The target was BdrN, a bacterial protein.

Target sequence: MVWLNSNSAGKQNYLELRLNAPKGERILLDFNPLKTSDVPNWEAKWKDWHCYNNPLRIYLQDYEILLPYFKKIYPLVDASDGTLRQELDFCFDNWIEKNDWLKIIDEIENNLEHNLEHVSDSERKFLSDFIKWLKEALKYTTITVVEGNL

Starting minibinder sequence: SGAFWKRIEELLGLLKDPDVSPEDKLDVLKDIRFRLKQHMKNFVDENEDRKNEPEVQRQYQEINDRIEKVRAEMQKQYKIILPELEEERRRQ

Structure prediction before any mutation:
């Protein structure tokens, strides 16, 4: 089941993608696909949108592997409110549209295929697993929310 | 509602004390954020059928502006704290 129903509300099964993050790391990002894929109305932002069965969790140290690719989509217009954001905000929810996610996927795939920035075998697997999860999520949504926990 | 905004202003006042650390400011901001988000969720629920009314839109925007100000201040405090957190992580 891709989307939780009312009988399963609040019970997401977070998938952790971990490589180097220590057990004591508490700062993280959760990647939650949004069930409603249209441009959000004023209500959607404030309703419980945590409905995807298997969101992805990445801790701060491992997000550093993704950072070069996220830098390439910023500045961007946040899909929740139309504001221009300069970088990912660990203190709030970042509403990122499918076209920006596709740019991240393209940049990662280009790096992996052409060895443009030397990455270790374990980092290559981490990036591959990230885009595998992301491609699956993008079958069901046009917005994935990146939640910082600060 | 007057009591709610009075409490928000009291919490904001704590942030003006120059002796409050960035970590303590962040904790206060998290409390303010929680209260503002709950207020907004209740507001949206209570006004679902009236979302196109100009007064409802104005009140929505007022609450949203406060939430955005808190977000910006939290980001500022996090950026002050972040280098120390990274250094402590490396020592462990």
């Amino acid at each position: 089941m891709v989307w939780l129903n009312s009988n399963s509300a609040g019970k997401q099964n977070y998938l952790e993608l971990r490589l180097n993050a220590p057990k004591g790391e508490r700062i993280l990002l959760d990647f939650n696909p949004l069930k409603t894929s249209d441009v959000p109305n004023w209500e959607a932002k404030w309703k419980d949108w945590h409905c995807y069965n298997n969101p992805l969790r990445i801790y701060l140290q491992d997000y550093e592997i993704l950072l070069p690719y996220f830098k390439k989509i910023y500045p961007l217009v946040d899909a929740s409110d139309g504001t221009l954001r300069q970088e990912l905000d660990f203190c709030f929810d970042n509403w990122i549209e499918k076209n920006d996610w596709l740019k991240i996927i393209d940049e990662i795939e280009n790096n992996l295929e052409h060895n443009l920035e030397h990455v270790s075998d374990s980092e290559r697997k981490f990036l591959s697993d990230f885009i595998k999860w992301l491609k699956e999520a993008l079958k069901y949504t046009t917005i994935t929310v990146v939640e910082g926990n600060l | 509602s007057g009591a709610f905004w009075k409490r928000i202003e009291e919490l904001l006042g704590l942030l003006k004390d120059p002796d409050v650390s960035p970590e303590d400011k962040l904790d206060v901001l998290k409390d303010i954020r929680f209260r503002l988000k709950q207020h907004m969720k209740n507001f949206v629920d209570e006004n679902e059928d009236r979302k196109n009314e100009p007064e409802v839109q104005r009140q929505y925007q007022e609450i949203n502006d406060r939430i955005e100000k808190v977000r910006a201040e939290m980001q500022k405090q996090y950026k002050i704290i972040l280098p120390e957190l990274e250094e402590e992580r490396r020592r462990q």

All structures and binding effects described here were inferred by computation, not observed in experiments.

The first mutant was E68Q+K79R. On the binder's third helix, Glu68 formed a salt bridge with target Arg85, despite lying near the like-charged Asp81, and Lys79 paired with target Glu87. The change was predicted to weaken binding. Gln68 hydrogen-bonded to Asp81 and Arg79 found no lasting partner, so new contacts elsewhere apparently failed to repay the lost salt bridges.

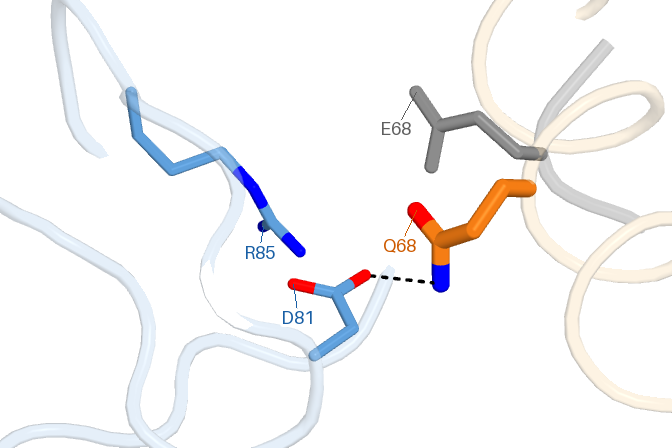
E68Q near target Asp81 and Arg85, with the old side chain gray, the new one orange and target residues blue. Dashes in these pictures mark polar contacts in a single prediction; the text goes by what most predictions agree on, which may be fewer bonds.

E68F changed only the glutamate that paired with target Arg85. It was predicted to be severely damaging, and the binder could not be placed reliably. Phenylalanine is bulky and uncharged, probably a poor match for this polar patch.

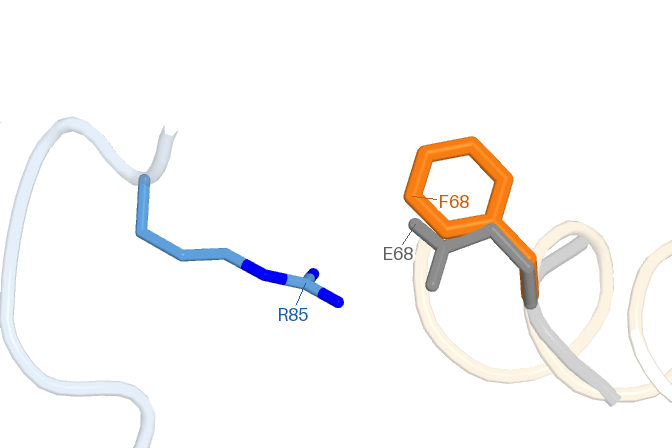
E68F laid onto the earlier pose, beside target Arg85.

R33Q+K37I altered the binder's second helix, where Arg33 hydrogen-bonded to the backbone of target Cys91 and Leu150 and lay against Phe92, while Lys37 rested on target Trp46. This mutant was expected to be a much weaker binder. No dependable complex emerged; losing long, positive side chains near an acidic stretch of the target may have been responsible.

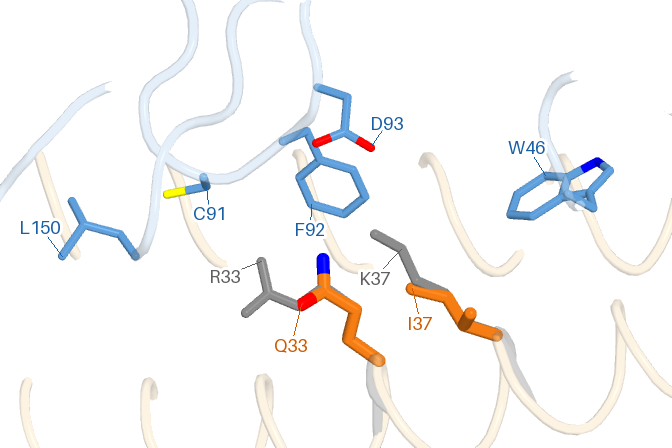
R33Q+K37I laid onto the earlier pose, with target Trp46, Cys91, Phe92, Asp93 and Leu150.

Farther along that helix, K41A+F43R replaced a lysine touching target Trp46 and a phenylalanine touching target Trp42. Binding was predicted to diminish sharply, and the pose became uncertain. Both mutations plausibly uncovered tryptophan surface, though their shares could not be separated.

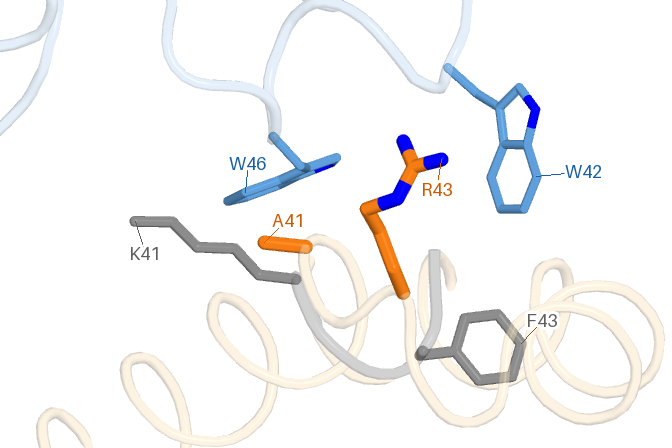
K41A+F43R laid onto the earlier pose, with target Trp42 and Trp46.

In K30R+Y78F, the binder's Lys30 had leaned on target Leu150, and its Tyr78 on target Phe90, Cys91 and Leu150. The pair was predicted to boost binding greatly and became the incumbent. Arg30 stayed on Leu150, while Phe78 met Ile27, Leu60, Phe90 and Leu150. Shedding the hydroxyl may have suited this hydrophobic pocket, but neither mutation was tested alone. Binder Lys37 also gained a salt bridge to target Asp93.

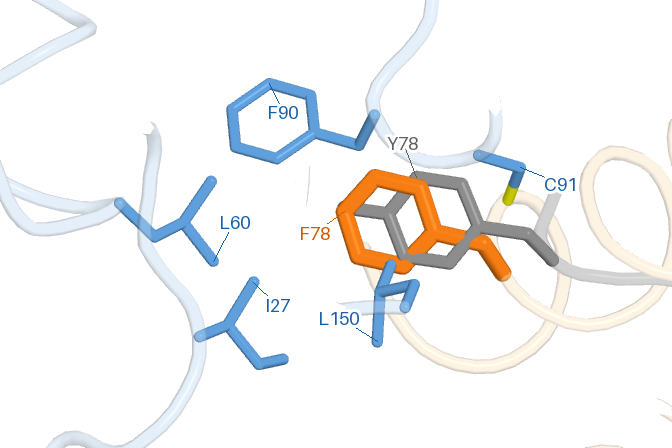
Y78F among target Ile27, Leu60, Phe90, Cys91 and Leu150.

K51Y+Q75E was built on that design. Lys51, in a binder loop, lay on target Trp42, and Gln75 hydrogen-bonded to target Glu87 and touched Asp89. The mutant was predicted to destabilize the complex. Tyr51 kept the tryptophan contact, but Glu75 put a negative charge beside both acids, making repulsion a likely contributor.

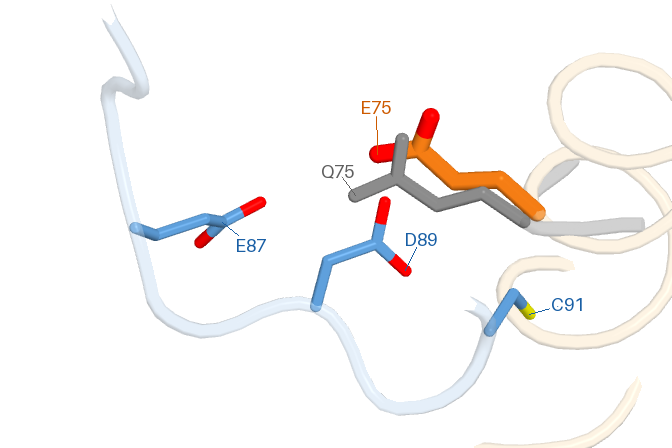
Q75E near target Glu87, Asp89 and Cys91.

Y60F+E68R changed binder Tyr60, which contacted target Trp42 and Trp46 and hydrogen-bonded to the latter, along with the glutamate facing target Arg85. A far weaker binder was expected. Phe60 retained the packing without the hydrogen bond, and Arg68 only grazed target Thr83, so each site had given up a polar interaction.

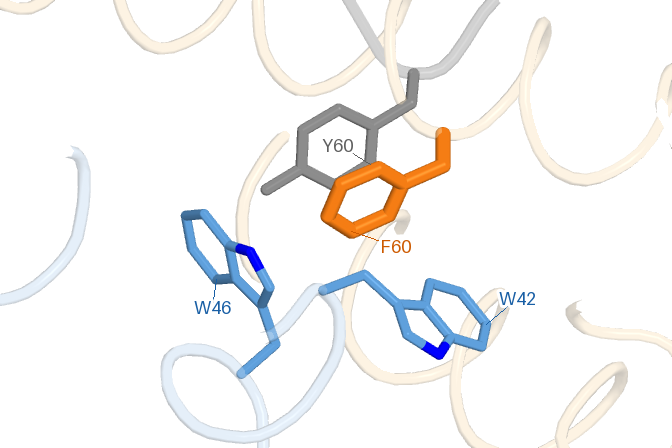
Y60F against target Trp42 and Trp46.

N64V+R71N involved two third-helix residues of the binder. Asn64 brushed target Lys45 and Trp46, whereas Arg71 paired with target Asp89 and lay across Cys91 and Phe92, close to Arg85. The combination was predicted to be highly damaging and left the binding mode unresolved. Asparagine lacks arginine's reach and charge, and valine is a poor helix former, so either could have contributed.

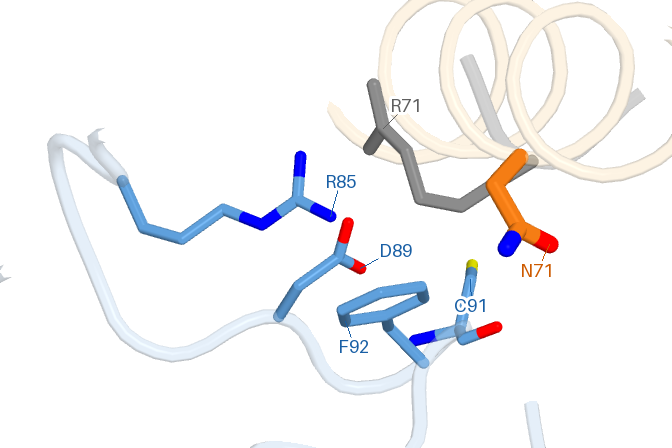
R71N near target Arg85, Asp89, Cys91 and Phe92.

F78M+L82V modified the binder's phenylalanine in the hydrophobic pocket and nearby Leu82, which sat on target Leu60. It was predicted to weaken binding substantially. Met78 touched target Phe90, Cys91 and Leu150 but no longer Ile27 or Leu60, which Val82 scarcely reached. That side of the pocket was probably left underfilled.

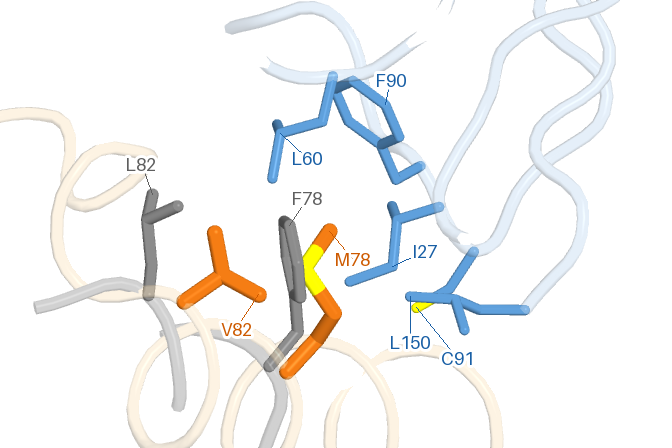
F78M+L82V with target Ile27, Leu60, Phe90, Cys91 and Leu150.

Y60F on its own removed the binder hydroxyl that bonded to target Trp46. This was predicted to diminish binding. The ring still lay against both tryptophans, pointing to the hydrogen bond as the loss. The penalty was smaller than with Y60F+E68R, suggesting that the charge reversal had added its own cost.

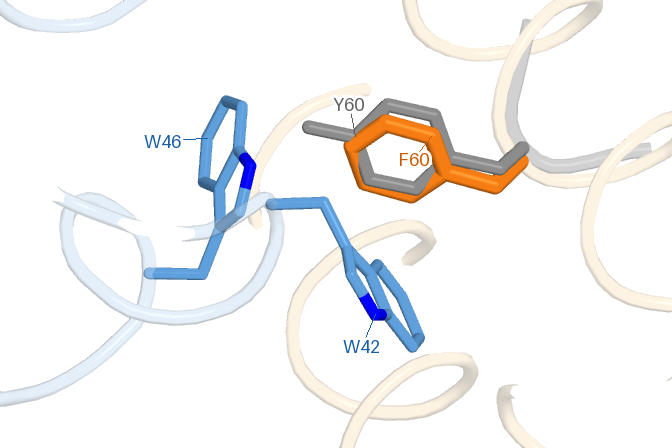
Y60F alone, beside target Trp42 and Trp46.

F43M+K51W exchanged two binder residues that rested on target Trp42. The result was expected to be a weaker binder. Trp51 maintained its contact, but Met43 held none steadily, and binder Val44 slipped off target Trp42 and Glu43. A larger loop residue apparently could not make up for looser packing along the helix.

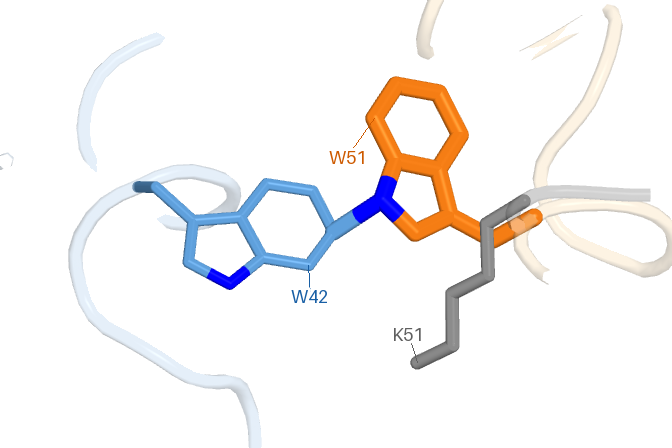
K51W next to target Trp42.

N64D put a charge on the binder position that skimmed target Lys45 and Trp46. It was predicted to be tolerated, with essentially no change, and was not kept. Asp64 remained just as peripheral and formed no salt bridge with the lysine.

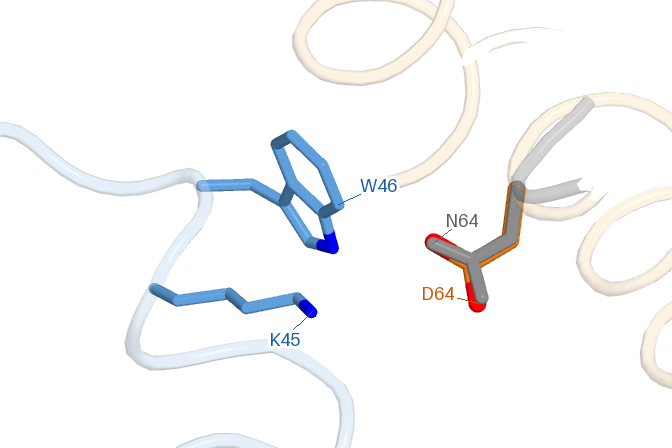
N64D near target Lys45 and Trp46.

V44A trimmed a second-helix valine of the binder that nestled against target Trp42, Glu43 and Trp46. The complex was predicted to be strongly destabilized. Ala44 had no persistent contact, suggesting that valine's branched side chain was needed to fill the space by the tryptophans.

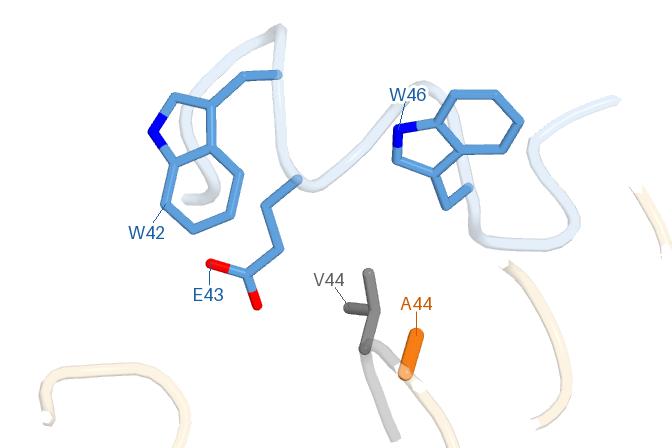
V44A with target Trp42, Glu43 and Trp46.

Near the binder's C-terminus, R89K replaced an arginine that packed against and hydrogen-bonded to target Gln61 and paired with Glu64. The swap was predicted to weaken binding. Lys89 preserved the salt bridge but lost Gln61, so the broad guanidinium group seemed to offer more than charge.

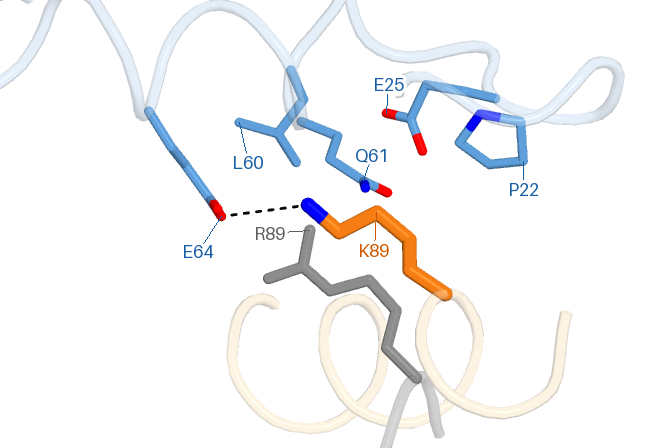
R89K near target Pro22, Glu25, Leu60, Gln61 and Glu64.

E68W+F78V revisited the binder's partner for target Arg85 and its ring in the hydrophobic pocket. Together they were predicted to be very damaging. The binder shifted, with Trp68 lying on target Thr83, Arg85 and Phe92, and Val78 reaching only Cys91 and Leu150. The added packing presumably could not offset a lost salt bridge and an emptier pocket.

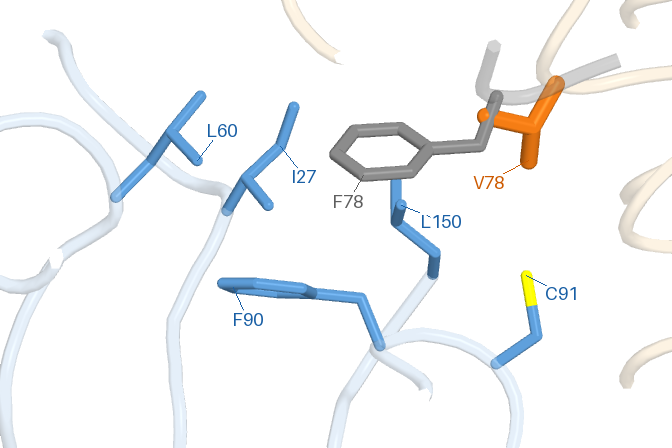
F78V with target Ile27, Leu60, Phe90, Cys91 and Leu150.

F78W enlarged the binder ring that contacted target Ile27, Leu60, Phe90 and Leu150. Predicted binding stayed about level, and the incumbent stood. Trp78 kept those neighbors except Phe90, so the pocket seemed to accept a larger aromatic without rewarding it.

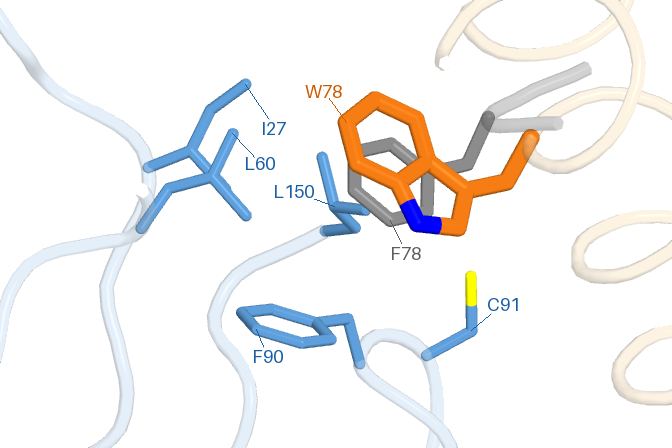
F78W among target Ile27, Leu60, Phe90, Cys91 and Leu150.

R30N+I67L altered binder Arg30, which lay on target Leu150, and Ile67, which lay on target Trp46. This mutant was expected to be a considerably weaker binder. Asn30 hardly reached Leu150, while Leu67 still touched Trp46. The shorter residue at position 30 was the more visible defect, though leucine's different shape could also have mattered.

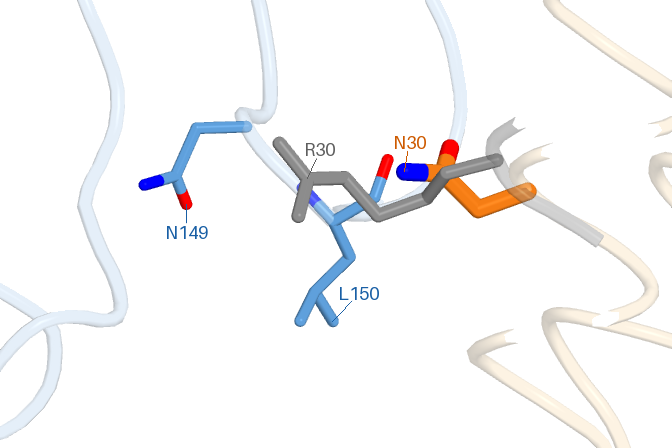
R30N beside target Asn149 and Leu150.

N64L placed a hydrophobic residue where the binder's asparagine lightly touched target Lys45 and Trp46. It was predicted to strengthen binding greatly and became the incumbent. Leu64 itself only grazed Lys45, Trp46 and Asp81, so its own contacts did not explain the gain. Elsewhere, binder Glu23 paired with target Arg26 and binder Leu26 settled on target Arg26 and Ile27, while binder Arg33 lost its earlier backbone hydrogen bonds. Leucine favors helices more than asparagine, aspartate or valine does, and may have steadied the third helix or adjusted how the binder sat.

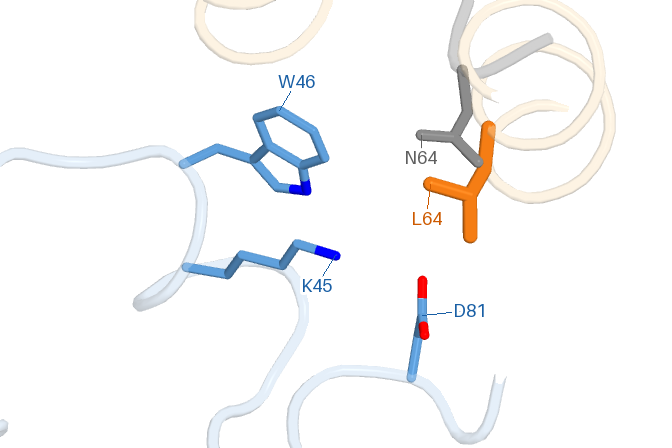
N64L near target Lys45, Trp46 and Asp81.

The best design overall carried K30R+N64L+Y78F and was expected to be a much stronger binder than the starting one.

Final sequence: SGAFWKRIEELLGLLKDPDVSPEDKLDVLRDIRFRLKQHMKNFVDENEDRKNEPEVQRQYQEILDRIEKVRAEMQKQFKIILPELEEERRRQ

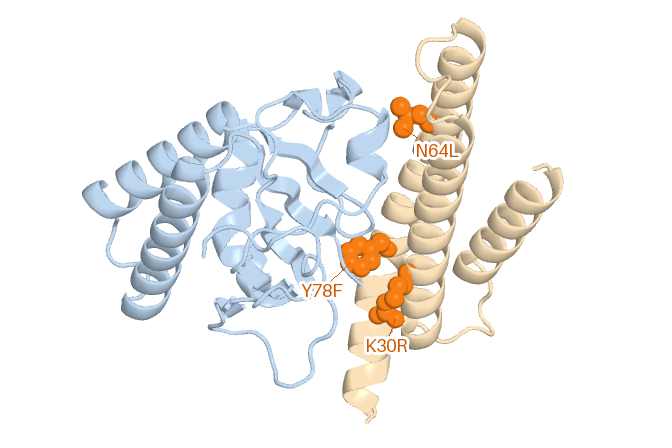
The final complex, with the target pale blue, the binder pale orange and the side chains that differ from the start as orange spheres.

Taken together, the predictions favored a binder that covered two hydrophobic regions of BdrN. At target Trp42 and Trp46, they preferred valine at binder position 44 and a hydrogen-bonding tyrosine at 60, each supported by a single mutation, and probably phenylalanine at 43. At the pocket lined by target Ile27, Leu60, Phe90 and Leu150, they favored phenylalanine or tryptophan at 78, apparently helped by leucine at 82 and a long side chain such as arginine at 30. Leucine was preferred at 64, despite its slight contact.

Around these regions, the models favored binder Glu68 facing target Arg85, and arginine over lysine at 89. Paired mutations also suggested keeping binder Arg71 and Lys79 opposite target Asp89 and Glu87, and Arg33 and Lys37 near target Phe92 and Asp93. The changes they disfavored were shrinking the packing residues, removing the Tyr60 hydroxyl, giving up the acid at 68 and, more tentatively, placing an acid at 75 beside the target's own acidic loop.